The target is an (S)-ureidoglycine aminohydrolase cupin domain-containing protein from Oceanospirillales.

Target sequence: MSSTKIIDFKKSTVSPAVSVVDAERRISGAPEQSLQNIYAAESQKLLSGTWSSEIGKWSVDYSHRHEFCYLVHGHIVLTDEDGEESTFKAGDAFVIPVGFKGSWEVIEPVTKYYVIYNTP

Starting nanobody, numbered sequentially along the chain: QVQLQESGGGLVQAGDSLRLSCAASGRDVSVLVIGWFRQAPGKEREFVAGISIIDGSTHYADFVKGRFTISRDNVKNTVYLQMNSLKPEDTAVYYCAAGSTISARLRLEQVSYWGQGTQVTVSS

Co-folded model of the target and the binder:
């Protein structure tokens, strides 16, 4: 290979992984989720791709990563351990920093672009 | 193409601790979970613990909850299994496994890559 090339998400042939949120983490619903992890660098420390989820709510724990999110479609609410809610809709961007614990809730089916940086 | 290399197995006494390591190298963007299986003589391979590299979630088999902890060192791209309070029934070959599923509960048929295994022997 003679040069580094741009990775265009629209041209990706990576097959999506599809699963329902694990029962142990569900708070409401049983949303089916789809993940297309398109790019990985630095031995899986840097990851980027697309993710989607149906309506539902589940617990999350970001102990070892930062995540940038841009919502392409949908409507979500993130709630922290103190019960403080953050609402995002299509066109919004946000970062979930390492240490965040709480819940994700999907109000309208969502698609996001993500970049994950895995920390020590 | 991903290669998995286990280390840290050995012979210990009941009640001891061991820390297994699984170093992952190579590239496959479809690998989303790394975990551990074990196989005792005359038995089928069984899931022990898994960790998702996407959402950070972990899952443990019922028989090892509370005694084992799975963790990941992102700098070294290494997954660890800390095994405390070992019992003779934990004697097995422990295999690192990688699969392309969102769930940290890795099923045998979802595994795309296996390590060669490391023997753990717990004497009474």
């Amino acid at each position: 290979m003679s040069s580094t090339k741009i990775i265009d998400f629209k041209k990706s042939t990576v097959s999506p992984a599809v699963s329902v949120v694990d029962a142990e983490r569900r708070i409401s619903g049983a949303p089916e989720q789809s993940l297309q992890n398109i790019y990985a660098a630095e031995s899986q420390k840097l990851l980027s791709g697309t993710w989607s989820s149906e309506i539902g709510k589940w617990s999350v724990d970001y102990s070892h990563r930062h995540e940038f999110c841009y919502l392409v479609h949908g409507h979500i609410v993130l709630t922290d351990e103190d019960g403080e809610e953050s609402t995002f809709k299509a066109g919004d961007a946000f970062v979930i920093p390492v240490g965040f614990k709480g819940s994700w809730e999907v109000i309208e089916p969502v698609t996001k672009y993500y970049v994950i940086y895995n920390t020590p | 193409q991903v290669q998995l290399q286990e280390s840290g197995g050995g012979l210990v006494q009941a009640g001891d601790s061991l820390r297994l390591s699984c170093a992952a190298s190579g590239r496959d963007v479809s690998v989303l979970v790394i975990g551990w299986f074990r196989q005792a003589p005359g038995k089928e391979r069984e899931f022990v613990a898994g960790i998702s590299i996407i959402d950070g979630s972990t899952h443990y088999a019922d028989f090892v909850k509370g005694r084992f902890t799975i963790s990941r060192d992102n700098v070294k791209n290494t997954v660890y299994l800390q095994m405390n309070s070992l019992k003779p029934e934990d004697t097995a070959v422990y295999y690192c496994a990688a699969g392309s599923t969102i769930s940290a509960r890795l099923r045998l048929e979802q595994v795309s890559y296996w390590g060669q295994g490391t023997q753990v022997t717990v004497s009474s």

All structures and binding outcomes here are computational predictions, and none has been measured.

Against the target, the S103G mutant is predicted to perform on a par with the starting design, which is kept. Ser103, in the binder's CDR3, hydrogen bonds to target Asp22, while glycine makes no lasting contact. That bond seems to be worth little here, perhaps because water can satisfy the aspartate about as well.

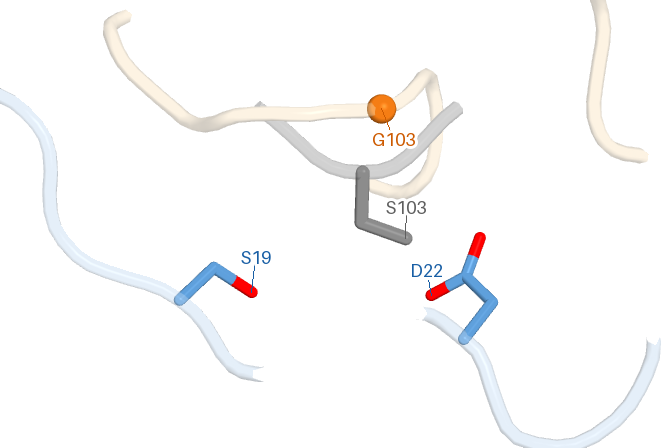
S103G beside target Ser19 and Asp22, with the old side chain in gray, the new residue in orange and target residues in blue. These views use one predicted model apiece and draw its polar contacts as dashes; the text goes by what most predictions agree on, which may be fewer bonds.

Per the model, I54V with I102W probably lowers affinity, and the starting design stays. In CDR2, valine keeps the contact with target Leu35 but gives up isoleucine's packing against Asn37 and its backbone hydrogen bond to Arg65. In CDR3, tryptophan reaches target Trp51 and hydrogen bonds to Gln33, but leaves Val18 and Ser34. Too little bulk at 54 or too much at 102 could explain the loss.

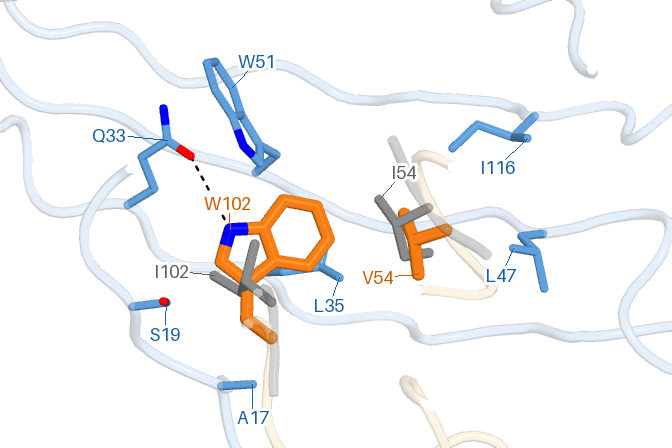
I102W and I54V among target Ala17, Ser19, Gln33, Leu35 and Trp51.

The G56N and I102L mutant, set against the starting design, is modelled as an equivalent binder and is not adopted. Gly56 in CDR2 only grazes target Arg65, whereas asparagine rests against His64. The binder's Leu102 covers the same target strands as isoleucine, from Ala17 to Ser19 and Gln33 to Leu35, so this surface appears to accept either aliphatic shape.

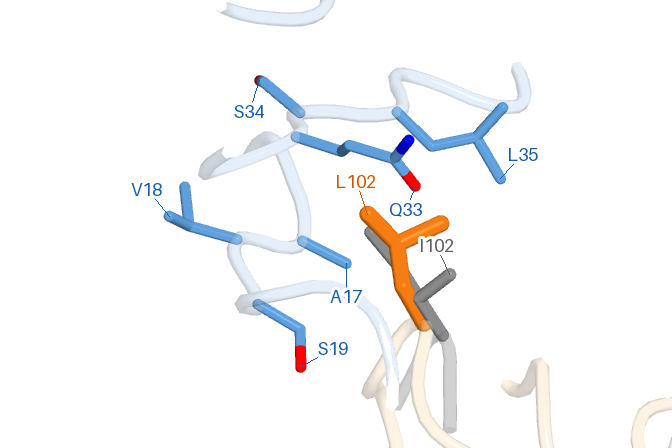
I102L against target Ala17, Val18, Ser19, Gln33, Ser34 and Leu35.

It seems from the prediction that the S103T mutant binds about as strongly as the starting design, which again stays. Threonine trades the hydrogen bond to target Asp22 for simple packing, and the binder's Val29 picks up target Ile38 and Ala40. As with glycine, losing serine's bond has no evident cost.

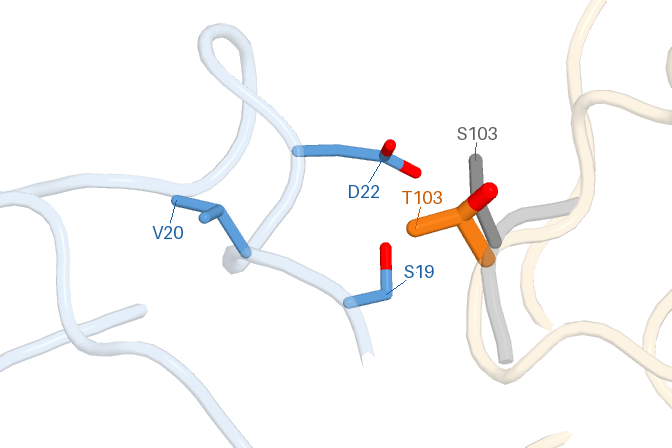
S103T near target Ser19, Val20 and Asp22.

Predicted binding with I54Y and I102L improves, making this mutant the best design so far. Tyr54 gives up isoleucine's contacts with target Asn37 and Arg65, keeps Leu35, and extends to Trp51, Tyr114 and Ile116, with a hydrogen bond to Lys112. An aromatic ring with a polar tip plausibly suits this hydrophobic patch bordered by a lysine. Binder Leu102 keeps its predecessor's contacts except target Val18, and binder Arg27 gains a hydrogen bond to the backbone of target Ala40. The new packing comes from the tyrosine, but neither change is tested alone.

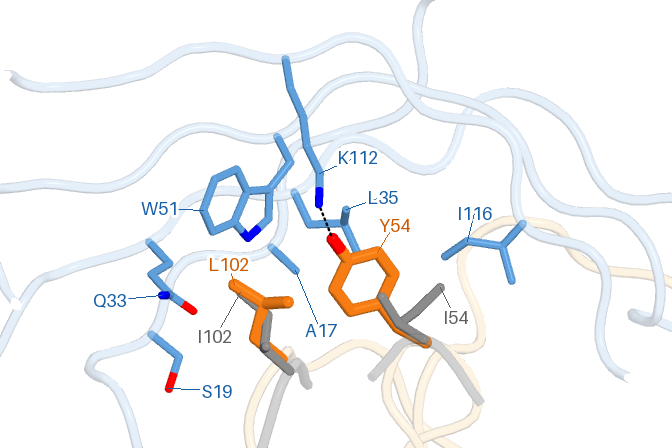
I54Y and I102L with target Gln33, Leu35, Trp51, Lys112 and Ile116.

The V31G, I53L and D55S mutant is expected to show far weaker binding than the best design so far. In CDR2, Ser55 keeps the backbone hydrogen bond to target Arg65 but cannot replace aspartate's salt bridge with Arg25, while binder Leu53 meets target Gln44 as isoleucine does. Position 31 in CDR1 makes little contact either way, yet neighboring Leu32 loses target Leu35 and Asn37, and binder Arg27 loses its bond to target Ala40. The missing charge or a more flexible CDR1 could be responsible.

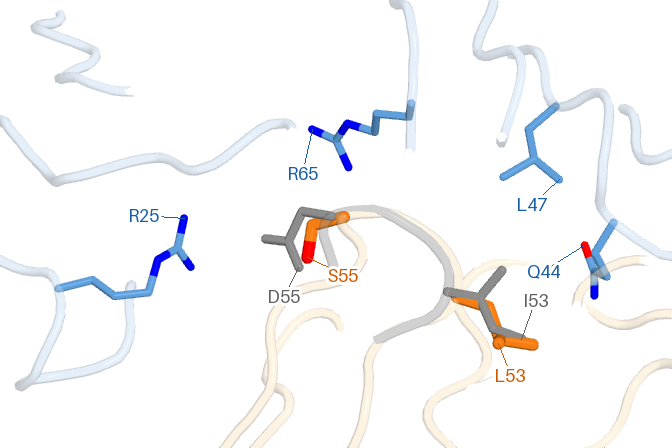
D55S and I53L with target Arg25, Gln44, Leu47 and Arg65.

Against the target, the L32I, H59N and A104P form is predicted to perform better than the best design so far, and all three changes are carried forward. The contacts do not explain the gain. Ile32 lies on target Leu35 and Asn37 just as leucine does, Asn59 in CDR2 only brushes target Asp22 and Glu24, and Pro104 in CDR3 skims Asp22 much like alanine. Proline and the beta-branched isoleucine both restrict the backbone, so they may steady the loops.

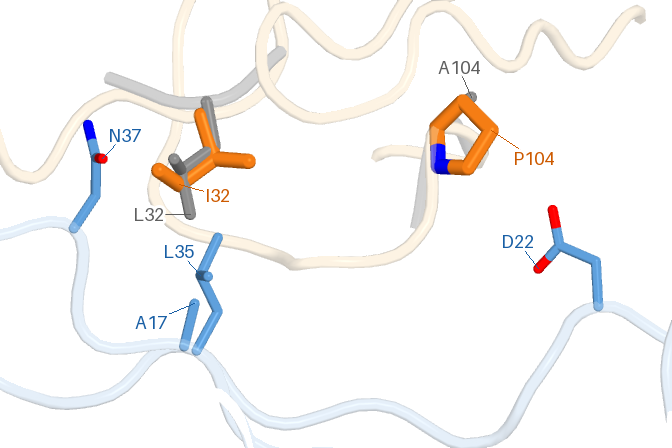
L32I and A104P near target Ala17, Asp22, Leu35 and Asn37.

Per the model, D28T with Y54V lowers affinity sharply, and the pair is dropped. Thr28 in CDR1 gains packing and a backbone hydrogen bond with target Gln44, which aspartate hardly reaches. Binder Val54, however, loses tyrosine's close fit against target Leu35, Trp51, Tyr114 and Ile116, along with the bond to Lys112. Vacating that patch is a plausible cause, though a cost from D28T cannot be excluded.

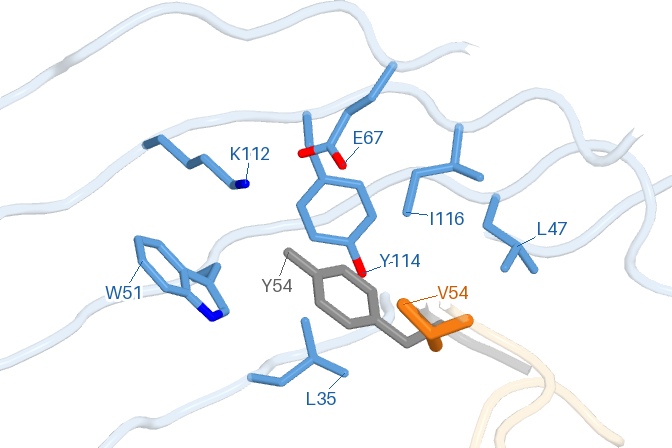
Y54V facing target Leu35, Trp51, Lys112, Tyr114 and Ile116.

The S103L and R105K mutant, set against the best design so far, is computed to be a much weaker binder. Leucine replaces the hydrogen bond to target Asp22 with nonpolar contact, and neither residue at binder position 105 engages the target steadily. Since glycine and threonine lose that bond harmlessly in the starting design, the trouble may be a bulky hydrophobic group pressed against a carboxylate, or an indirect effect of Lys105 on CDR3.

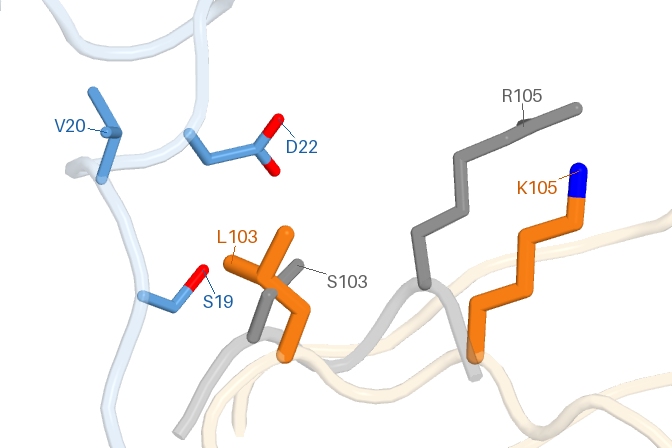
S103L and R105K near target Ser19, Val20 and Asp22.

It seems that the D28S, S30G and S103R mutant binds, as modelled, far less strongly than the best design so far. Arg103 forms a salt bridge with target Asp22, and binder Ser28 hydrogen bonds to target Gln44. Meanwhile CDR1 rearranges around target Asn37: the binder's Gly30 and Val31 now bond to it through their backbones, while Val29 and Ile32 let go of it, and Val29 also leaves target Tyr39. The new polar contacts apparently cannot offset the shifted loop, the bulk of arginine, or both.

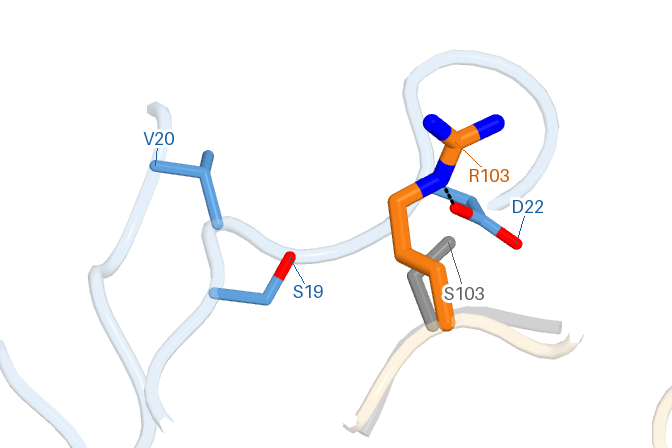
S103R beside target Ser19, Val20 and Asp22.

Computed binding with G56W improves, and this mutant becomes the best design so far. Where glycine merely grazes target Arg65, tryptophan lies against His64 and Asn118 and hydrogen bonds to the latter. The binder's framework adjusts, with Val75 gaining target Pro120 while Asn74 and Asn77 lose target Thr119 and Ser43. This single change earns the credit. Asparagine, tried earlier alongside I102L, reaches only His64 without benefit, which suggests that the broad indole helps by spanning to Asn118.

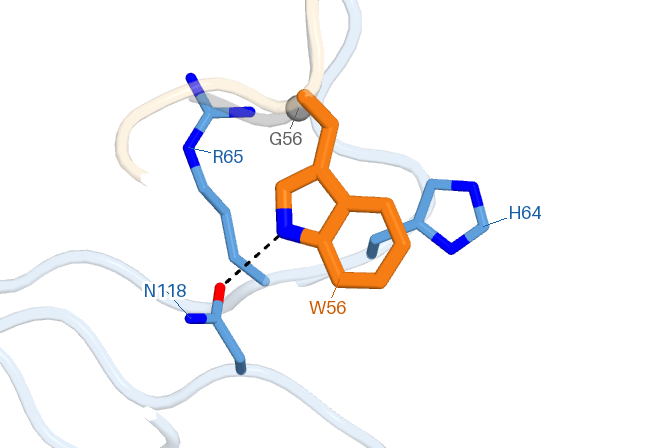
G56W with target His64, Arg65 and Asn118.

The V29I and S112D mutant is expected to show binding on a par with the best design so far, and is not kept. Ile29 adds packing against target Asn37 and Ala40 to valine's contacts with Val14, Ile38 and Tyr39, but loses the backbone hydrogen bond to Asn37, so gain and loss may cancel. Binder position 112, in CDR3, stays clear of the target with either side chain.

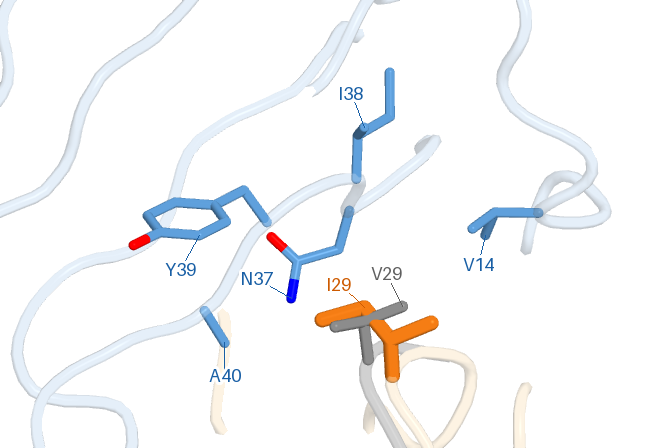
V29I among target Val14, Asn37, Ile38, Tyr39 and Ala40.

Against the target, the P104N form is predicted to perform far worse than the best design so far. Asparagine hydrogen bonds to target Asp22 through both backbone and side chain, whereas proline scarcely meets it, so the contacts alone would suggest a gain. Proline's value probably lies in shaping CDR3, which added bonds to this aspartate do not repay.

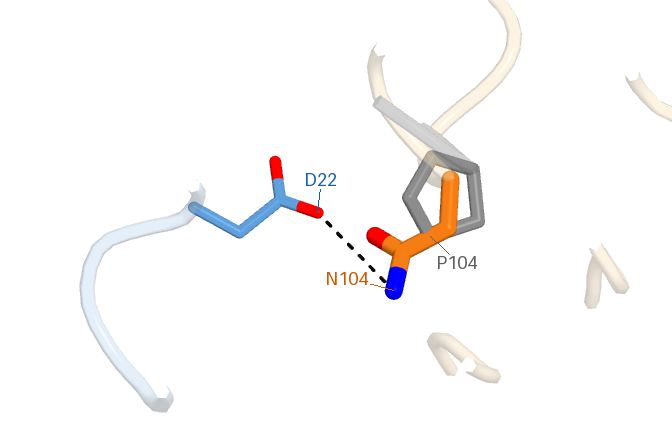
P104N next to target Asp22.

Per the model, R27S with I32L probably does not alter affinity, and the best design so far stands. Ser27 gives up only a faint contact with target Ala40, and binder Leu32 sits on target Leu35 and Asn37 as isoleucine does. Binder Val29 loses target Val14 and its bond to Asn37 without apparent penalty. Position 32 seems to take either isomer, hinting that L32I contributes little to the earlier triple change.

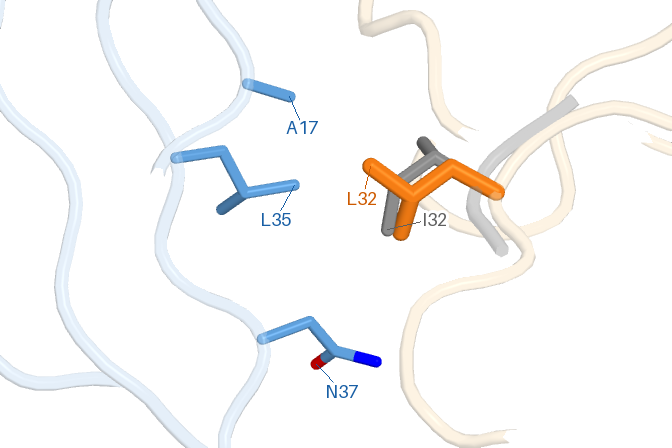
I32L with target Ala17, Leu35 and Asn37.

The V29P, W56G and P104A mutant, set against the best design so far, is a weaker binder in the prediction. Pro29 retains the backbone bond to target Asn37 but loses valine's packing against Val14, Ile38 and Tyr39. Binder Gly56 surrenders target His64 and Asn118, and Ala104 removes proline's restraint on CDR3. The loss agrees with earlier results at 56 and 104, so the cost of V29P itself is unknown.

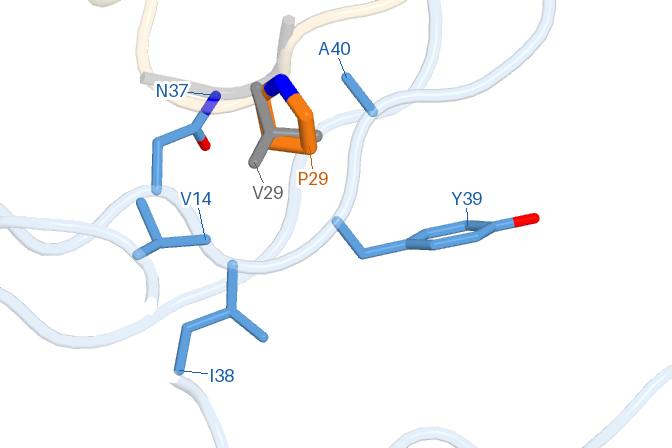
V29P near target Val14, Asn37, Ile38, Tyr39 and Ala40.

It seems from the model that the Y54M, D55S and L102M mutant binds much less strongly than the best design so far. Met54 touches target Leu35, Asn37, Leu47 and Tyr114 but misses Trp51, Ile116 and the bond to Lys112, suggesting that a flexible chain is a poor substitute for the ring. Binder Met102 keeps leucine's contacts and adds target Ser19. Binder Ser55 keeps the backbone bond to target Arg65, and although aspartate shows no salt bridge at this stage, losing its charge may still matter.

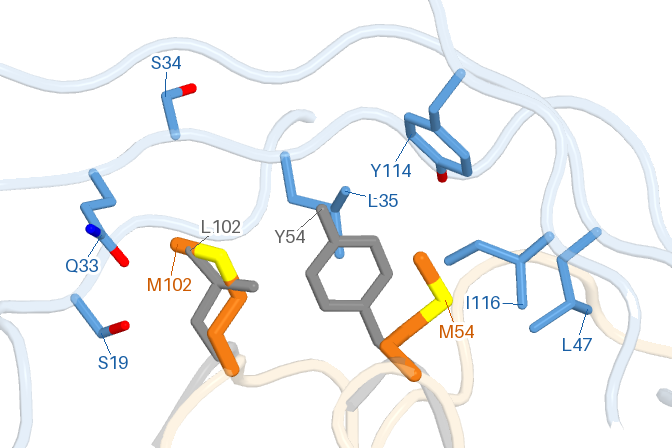
Y54M and L102M among target Ser19, Gln33, Leu35, Leu47, Tyr114 and Ile116.

Modelled binding with V29T, T101V and S103D worsens, so these changes are left out. Thr29 adds a hydrogen bond to the backbone of target Asn37 but loses Val14, and position 101 in CDR3 remains peripheral. Binder Asp103 loses serine's bond to target Asp22. Repulsion between the two carboxylates is a reasonable explanation, though the changes are not separated.

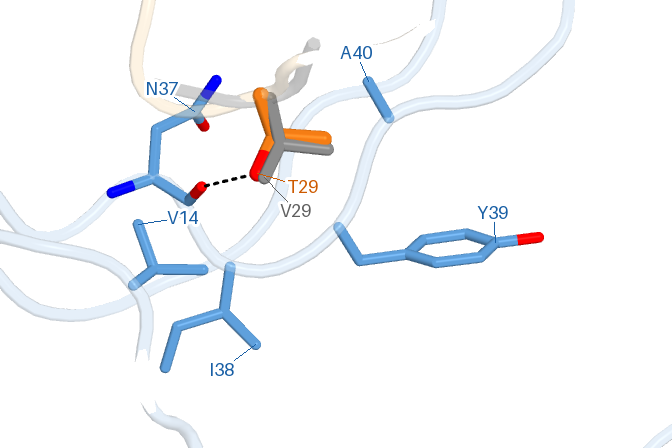
V29T with target Val14, Asn37, Ile38, Tyr39 and Ala40.

The best design overall is the one reached with G56W. It carries L32I, I54Y, G56W, H59N, I102L and A104P, has a confidently modelled interface, and is predicted to bind far better than the starting nanobody.

Final sequence: QVQLQESGGGLVQAGDSLRLSCAASGRDVSVIVIGWFRQAPGKEREFVAGISIYDWSTNYADFVKGRFTISRDNVKNTVYLQMNSLKPEDTAVYYCAAGSTLSPRLRLEQVSYWGQGTQVTVSS

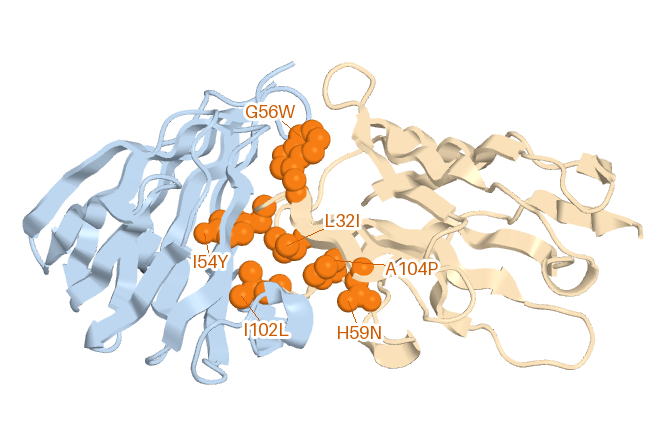
The whole final complex, with the target in pale blue, the binder in pale orange and side chains that differ from the start as orange spheres.

The predictions favor a binder with two aromatic residues in CDR2. Tyrosine at 54 covers target Leu35, Trp51, Tyr114 and Ile116 and bonds to Lys112, while tryptophan at 56 spans target His64 and Asn118. Medium aliphatic side chains serve along the target's strands: valine or isoleucine at 29 against Ile38 and Tyr39, and leucine or isoleucine both at 32, against Leu35 and Asn37, and at 102, against Gln33 to Leu35.

Around the target's acidic edge, the predictions favor proline at 104 and a small, uncharged residue at 103. In the final model, binder Asn59 and Ser103 hydrogen bond to target Asp22, and framework Lys65 pairs with target Glu24. Aspartate is the safer choice at binder position 55, since both mutants containing serine there fare badly, albeit with other changes.

The clearest change to avoid is asparagine in place of Pro104. Valine or methionine at 54, bulky or charged residues at 103, and new glycines in CDR1 are also suspect, appearing only in combinations predicted to weaken binding. Extra hydrogen bonds or a salt bridge to target Asp22 bring no predicted gain in these mutants, and the better designs combine broad packing with what is probably a more constrained CDR3.